# A nanobody against a putative Se/S carrier protein-like domain

The surface covered by this nanobody combined the target's N-terminus, a patch of hydrophobic side chains on strands and loops, and a few charged residues around them. It belonged to a putative Se/S carrier protein-like domain-containing protein from Bacillota, possibly shown here as a single domain.

Target sequence: MEEYGLTTFKSTQFALQGESILKEEKIIFKTIPTPREVSQSCGLALLFGIDDIEEVKNLIEEKRLNIDGLYKYTKENHRAKAEKIL

Starting nanobody: QVQLQESGGGLVQAGGSLRLSCAASGGTFPPSAMAWFRQAPGKAREFAAGINMRSGSTDYEDSVKGRFTISRDNAKNTMYLQMNSLKPEDTAVYYCAALLIPSGSTLSGEEQYDYWGKGTQVTVSS

All structures and outcomes were model predictions, untested by experiment. Numbering ran sequentially along each chain, without an antibody scheme.

At the start, the binder's CDR3 laid Ile101 on the hydrophobic patch and ran alongside the target's first residues, while CDR1 touched the region from target Lys23 to Phe29. Each mutant was compared with the baseline, the best design up to that point.

## p.Ser32Arg

With p.Ser32Arg in CDR1, the nanobody was less likely to bind, by the model. Ser32 had made no steady target contact, and the arginine mutant had no reliable placement, so contacts offered no explanation. The starting design remained the baseline.

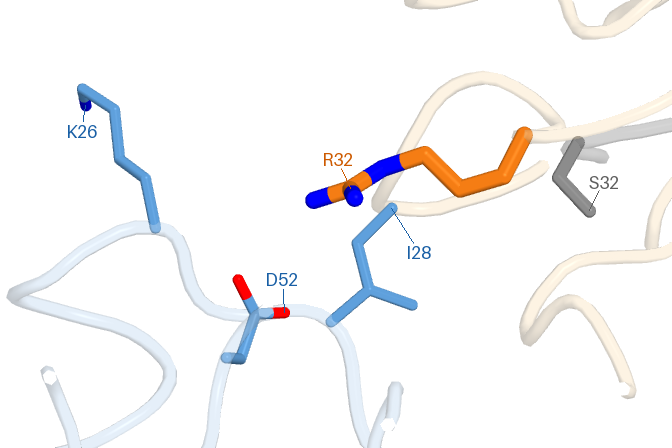
Binder p.Ser32Arg with target Lys26, Ile28 and Asp52, showing the old side chain in gray, the new in orange and target residues in blue. In every panel, a dashed line is a polar contact in that particular model; only those that persist from model to model count as bonds in the text.

## p.Ser32Arg with p.Ser103Gly

Pairing p.Ser32Arg with p.Ser103Gly in CDR3 was predicted to stabilize the complex. Arg32 now rested on target Ile28. Gly103 gave up serine's packing against target Glu2 and Tyr4 but kept the backbone hydrogen bond to Glu3, and binder Ile101 traded target Leu47 for Ile28.

Since arginine alone had fared worse, glycine made the difference in this pairing, perhaps by letting the loop settle closer. Glycine was not tested by itself, and both replacements entered the baseline.

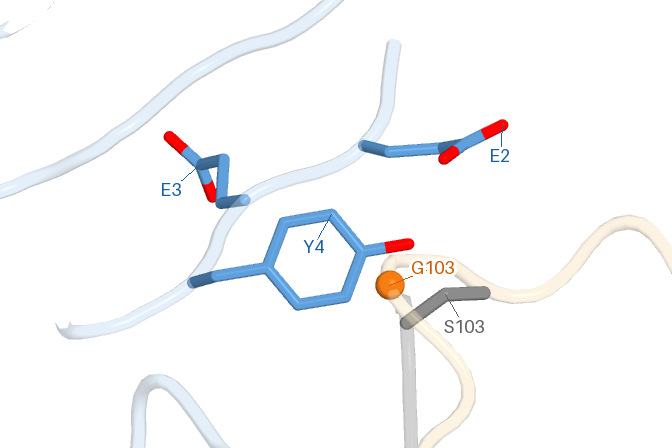
Binder p.Ser103Gly with target Glu2, Glu3 and Tyr4.

## p.Ser105Gln

The CDR3 replacement p.Ser105Gln gave what was expected to be a stronger binder. Ser105 had no steady contact in this baseline, whereas glutamine packed against target Glu2. Its longer polar side chain plausibly bridged a gap that serine could not, and it was kept.

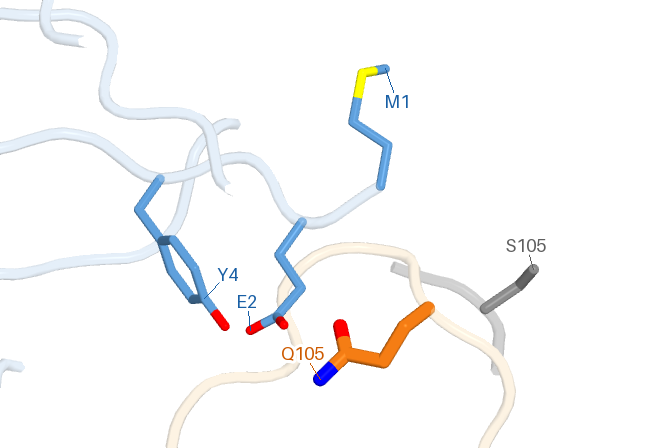
Binder p.Ser105Gln with target Met1, Glu2 and Tyr4.

## p.Gly104Thr

Next door, p.Gly104Thr was predicted to destabilize the complex. Glycine had only grazed target Met1; threonine packed on Glu2, and binder Arg54 gained a salt bridge to target Asp52. However, binder Gln105 lost Glu2 and binder Phe29 lost target Lys26. Threonine may have displaced useful contacts in making its own, and Gly104 stayed.

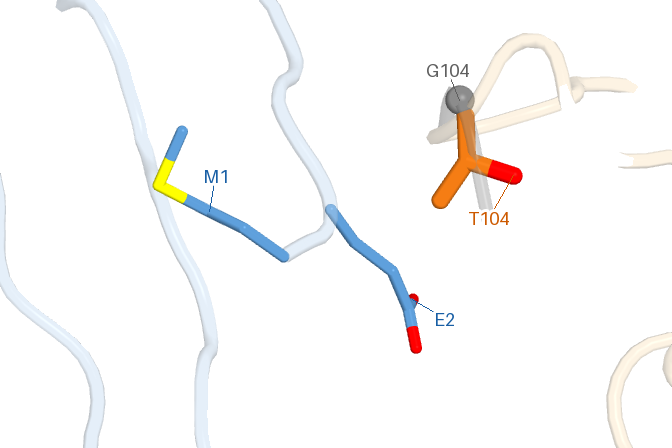
Binder p.Gly104Thr with target Met1 and Glu2.

## p.Gly103Pro

By the model, p.Gly103Pro left the nanobody far less likely to bind. Gly103 had hydrogen-bonded to the backbone of target Glu3, but the mutant could not be placed with confidence. Proline lacks an amide hydrogen and restricts the backbone, and either could have upset that pairing. Glycine was retained.

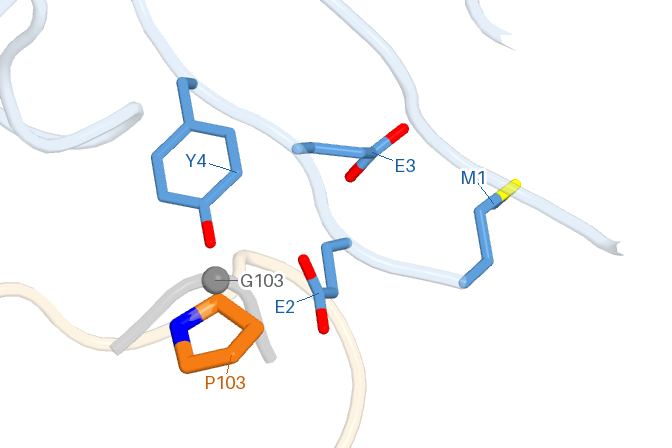
Binder p.Gly103Pro with target Met1, Glu2, Glu3 and Tyr4.

## p.Ile101Phe

The p.Ile101Phe mutant was expected to be a much weaker binder. Isoleucine had nestled among target Tyr4, Ile28, Phe29, Lys30 and Phe48, while phenylalanine yielded no dependable binding mode. A rigid ring was probably the wrong shape for this site, despite being hydrophobic. The baseline was unchanged.

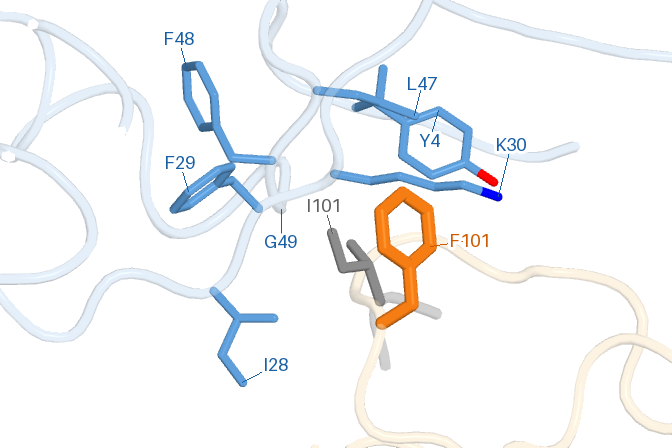
Binder p.Ile101Phe with target Tyr4, Ile28, Phe29, Lys30, Leu47 and Phe48.

## p.Gly103Tyr

Introducing p.Gly103Tyr was predicted to destabilize the complex severely. Glycine's backbone bond to target Glu3 gave way to an uncertain pose. Two closely paired backbones may have left little room for a ring, and the replacement was dropped.

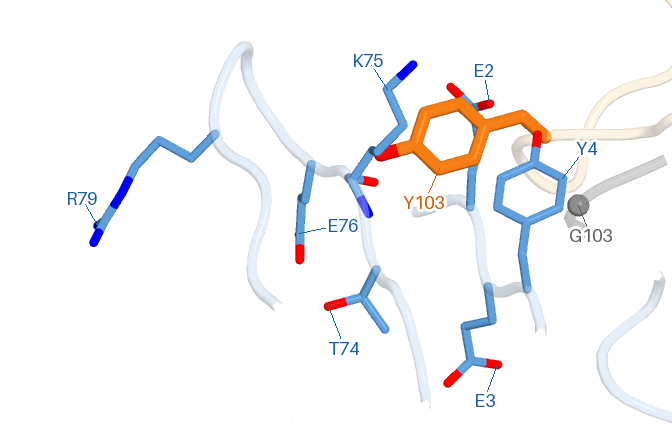
Binder p.Gly103Tyr, overlaid on the baseline pose, with target Glu2, Glu3, Tyr4 and Lys75.

## p.Pro102Phe

With p.Pro102Phe in CDR3, binding became far less likely, by the model. Proline had only brushed target Tyr4, and the mutant found no convincing position on the target. Losing so faint a contact did not explain the result. Pro102 remained for the next mutant.

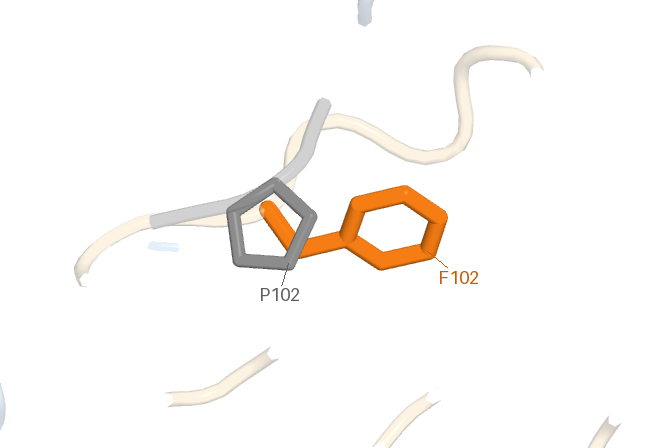
Binder p.Pro102Phe, with no target residue near enough to be drawn.

## p.Gly103Glu

A much weaker binder was expected from p.Gly103Glu. No trustworthy pose replaced the one in which glycine bonded to target Glu3. Repulsion from target Glu2 and Glu3 might have contributed, but uncharged replacements had also fared badly, suggesting a steric problem. Glycine stayed.

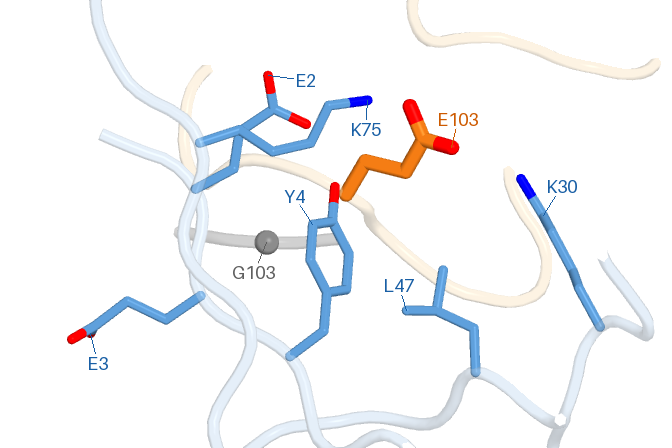
Binder p.Gly103Glu, overlaid on the baseline pose, with target Glu2, Glu3, Tyr4 and Lys30.

## p.Phe29Leu

In CDR1, p.Phe29Leu was predicted to destabilize the complex greatly. The binder's ring had spread over target Lys23, Lys26, Ile27, Ile28 and Phe29; with leucine, the placement became unreliable. The smaller side chain presumably could not cover so broad a surface, and it was not adopted.

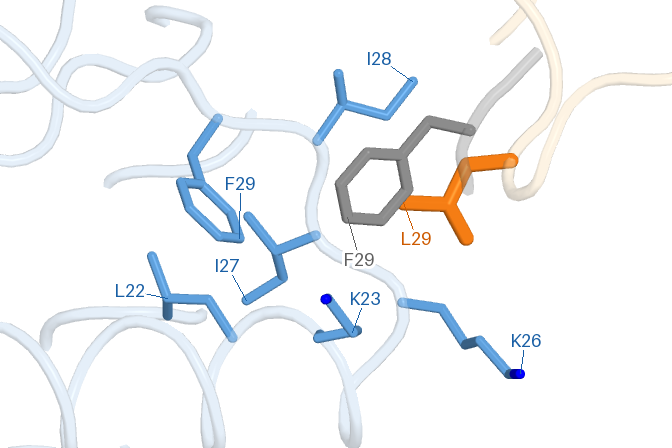
Binder p.Phe29Leu with target Lys23, Lys26, Ile27, Ile28 and Phe29.

## p.Gly103Phe

The model made the p.Gly103Phe mutant far less likely to bind. Again, the backbone pairing with target Glu3 gave way to an unresolved pose. Phenylalanine thus behaved like tyrosine here, pointing to bulk rather than the hydroxyl as the difficulty. The baseline held.

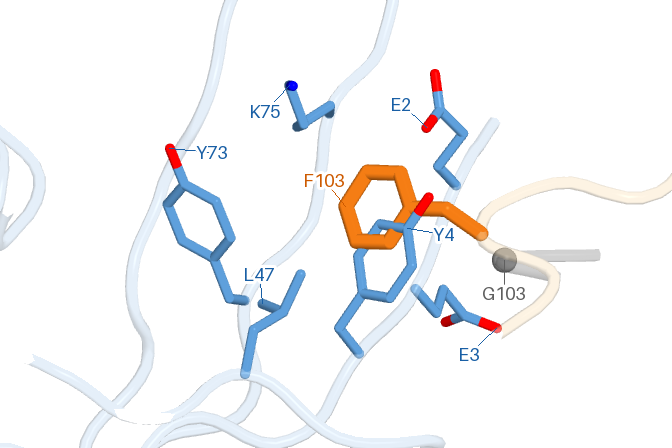
Binder p.Gly103Phe, overlaid on the baseline pose, with target Glu2, Glu3, Tyr4 and Leu47.

## p.Pro102Tyr

The replacement p.Pro102Tyr was predicted to stabilize the complex, and it joined the baseline. Where proline had skimmed target Tyr4, tyrosine formed a backbone hydrogen bond with target Ile50. Binder Arg32 gained a hydrogen bond to the target's Lys26 backbone, while binder Asn52 hydrogen-bonded to target Asp51 and binder Arg54 packed against it. The salt bridge from binder Asp114 to target Lys30 was lost.

Phenylalanine could in principle have made the same backbone bond, so removing proline was not the whole story. The hydroxyl apparently mattered, although the contacts did not show how.

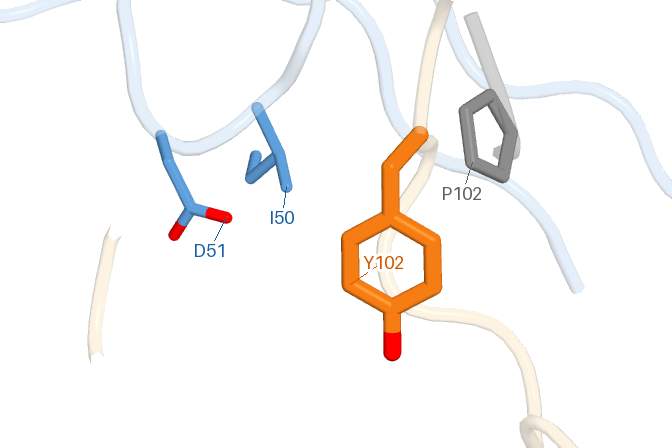
Binder p.Pro102Tyr with target Ile50 and Asp51.

## p.Ile101Met

The p.Ile101Met mutant was expected to be a stronger binder. Methionine kept isoleucine's contacts with target Tyr4, Ile28, Phe29 and Phe48 and exchanged Lys30 for Leu47, while binder Arg32 came off target Ile28. A flexible, unbranched chain may have followed the patch better than branched isoleucine or rigid phenylalanine. Met101 was carried forward.

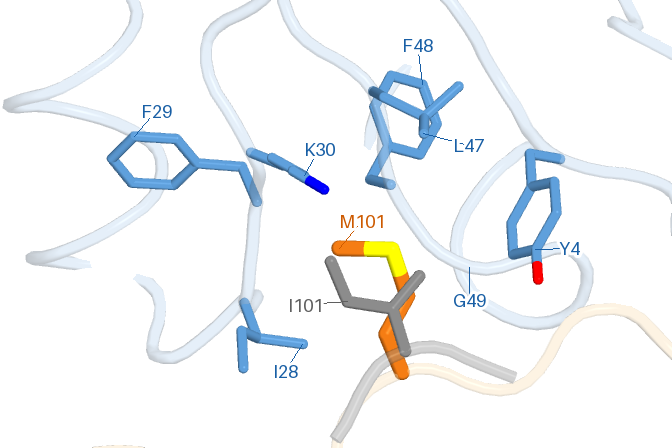
Binder p.Ile101Met with target Tyr4, Ile28, Phe29, Lys30, Leu47 and Phe48.

## p.Gly103Gln

For p.Gly103Gln, the prediction was a strongly destabilized complex. Glycine had still been bonded to target Glu3, and glutamine left the pose in doubt. Because this neutral counterpart of glutamate did badly too, crowding seemed a better explanation than charge. Gly103 was kept.

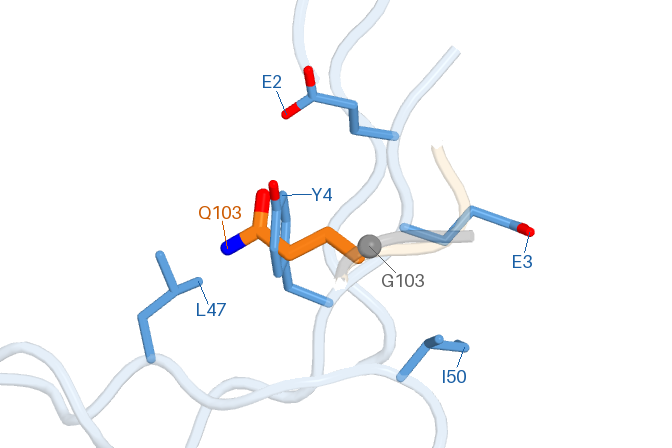
Binder p.Gly103Gln, overlaid on the baseline pose, with target Glu2, Glu3, Tyr4 and Leu47.

## p.Arg32Met

After p.Arg32Met, the nanobody was much less likely to bind, by the model. In this baseline Arg32 formed a salt bridge with target Asp52, whereas the methionine mutant had no secure placement. Methionine offered length without charge, suggesting that the charge had become important in this setting, even though arginine alone had hurt the starting design. Arg32 stayed.

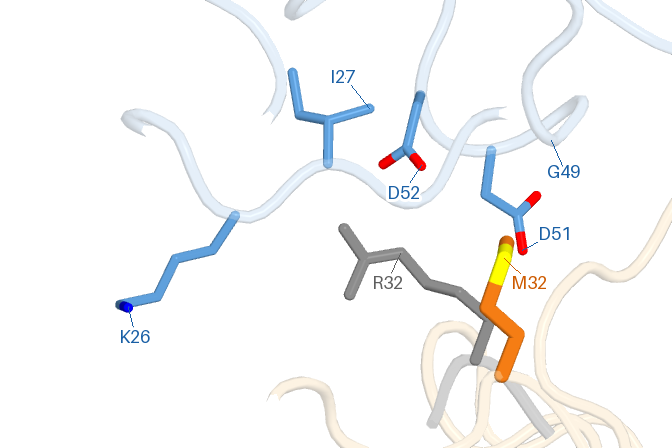
Binder p.Arg32Met with target Lys26, Ile27, Asp51 and Asp52.

## p.Phe29Tyr

With p.Phe29Tyr, the nanobody was expected to bind about as well as before. Tyrosine preserved the packing on target Lys26, Ile27 and Ile28 but lost Lys23. The ring seemed to do the work, with no net benefit from the hydroxyl, so the baseline kept phenylalanine.

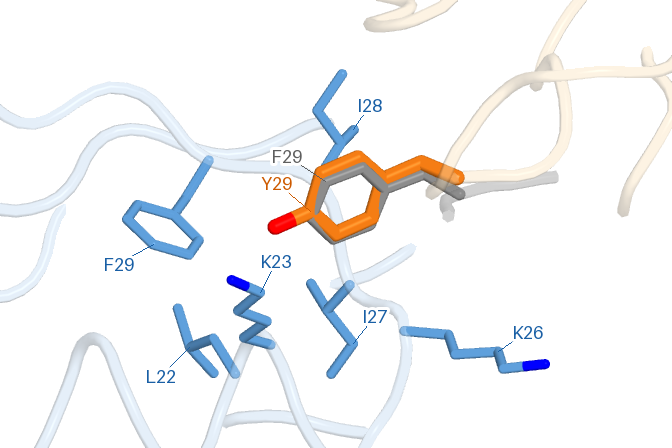
Binder p.Phe29Tyr with target Lys23, Lys26, Ile27 and Ile28.

## p.Phe29Ile

The replacement p.Phe29Ile gave what was expected to be a far weaker binder. Isoleucine reached target Lys26 and Ile28 but lost Lys23 and Ile27, and a new hydrogen bond from binder Arg54 to the target's Asp51 backbone did not compensate. Together with leucine, this argued for a broad aromatic face. Binder Phe29 remained.

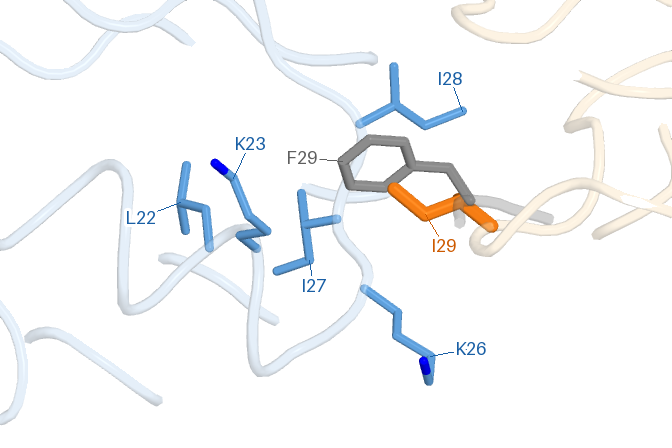
Binder p.Phe29Ile with target Lys23, Lys26, Ile27 and Ile28.

## p.Asn52Gly

In CDR2, p.Asn52Gly was predicted to stabilize the complex. Asparagine had hydrogen-bonded to target Asp51, and glycine made no steady contact, so the contacts at this position did not explain the gain. Extra room or flexibility may have helped nearby binder Arg54. Glycine entered the baseline.

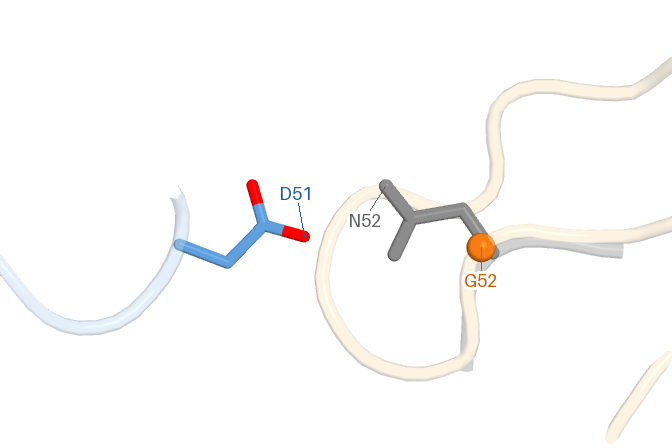
Binder p.Asn52Gly with target Asp51.

## The resulting design

The best design overall combined p.Ser32Arg, p.Asn52Gly, p.Ile101Met, p.Pro102Tyr, p.Ser103Gly and p.Ser105Gln. It was expected to be a far stronger binder than the starting nanobody, and its interface was modelled with confidence.

Final nanobody: QVQLQESGGGLVQAGGSLRLSCAASGGTFPPRAMAWFRQAPGKAREFAAGIGMRSGSTDYEDSVKGRFTISRDNAKNTMYLQMNSLKPEDTAVYYCAALLMYGGQTLSGEEQYDYWGKGTQVTVSS

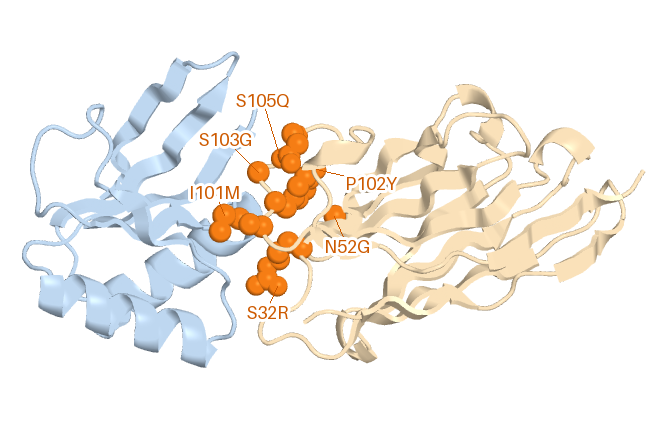
The whole final complex, with the target in pale blue, the binder in pale orange and side chains that differ from the start as orange spheres.

## What this target wanted from a binder

The predictions favored a flexible hydrophobic side chain at binder position 101, where methionine met target Tyr4, Ile28, Phe29, Lys30, Leu47 and Phe48, with binder Leu100 also on Ile28. They favored an aromatic ring at binder position 29, lying across target Lys23 and Lys26 to Ile28.

Backbone hydrogen bonds held CDR3 in the model, from Tyr102 to target Ile50 and from Gly103 to target Glu3, while Gln105 reached target Glu2. Positive charge suited the acidic helical edge: binder Arg32, adopted together with Gly103, paired with target Asp52, and binder Arg54 with Asp52 and Glu55. Glycine was preferred to asparagine at binder position 52.

The predictions disfavored proline or larger side chains at binder position 103, threonine at 104, phenylalanine at 101 or 102, leucine or isoleucine at 29, and methionine in place of the salt-bridged Arg32.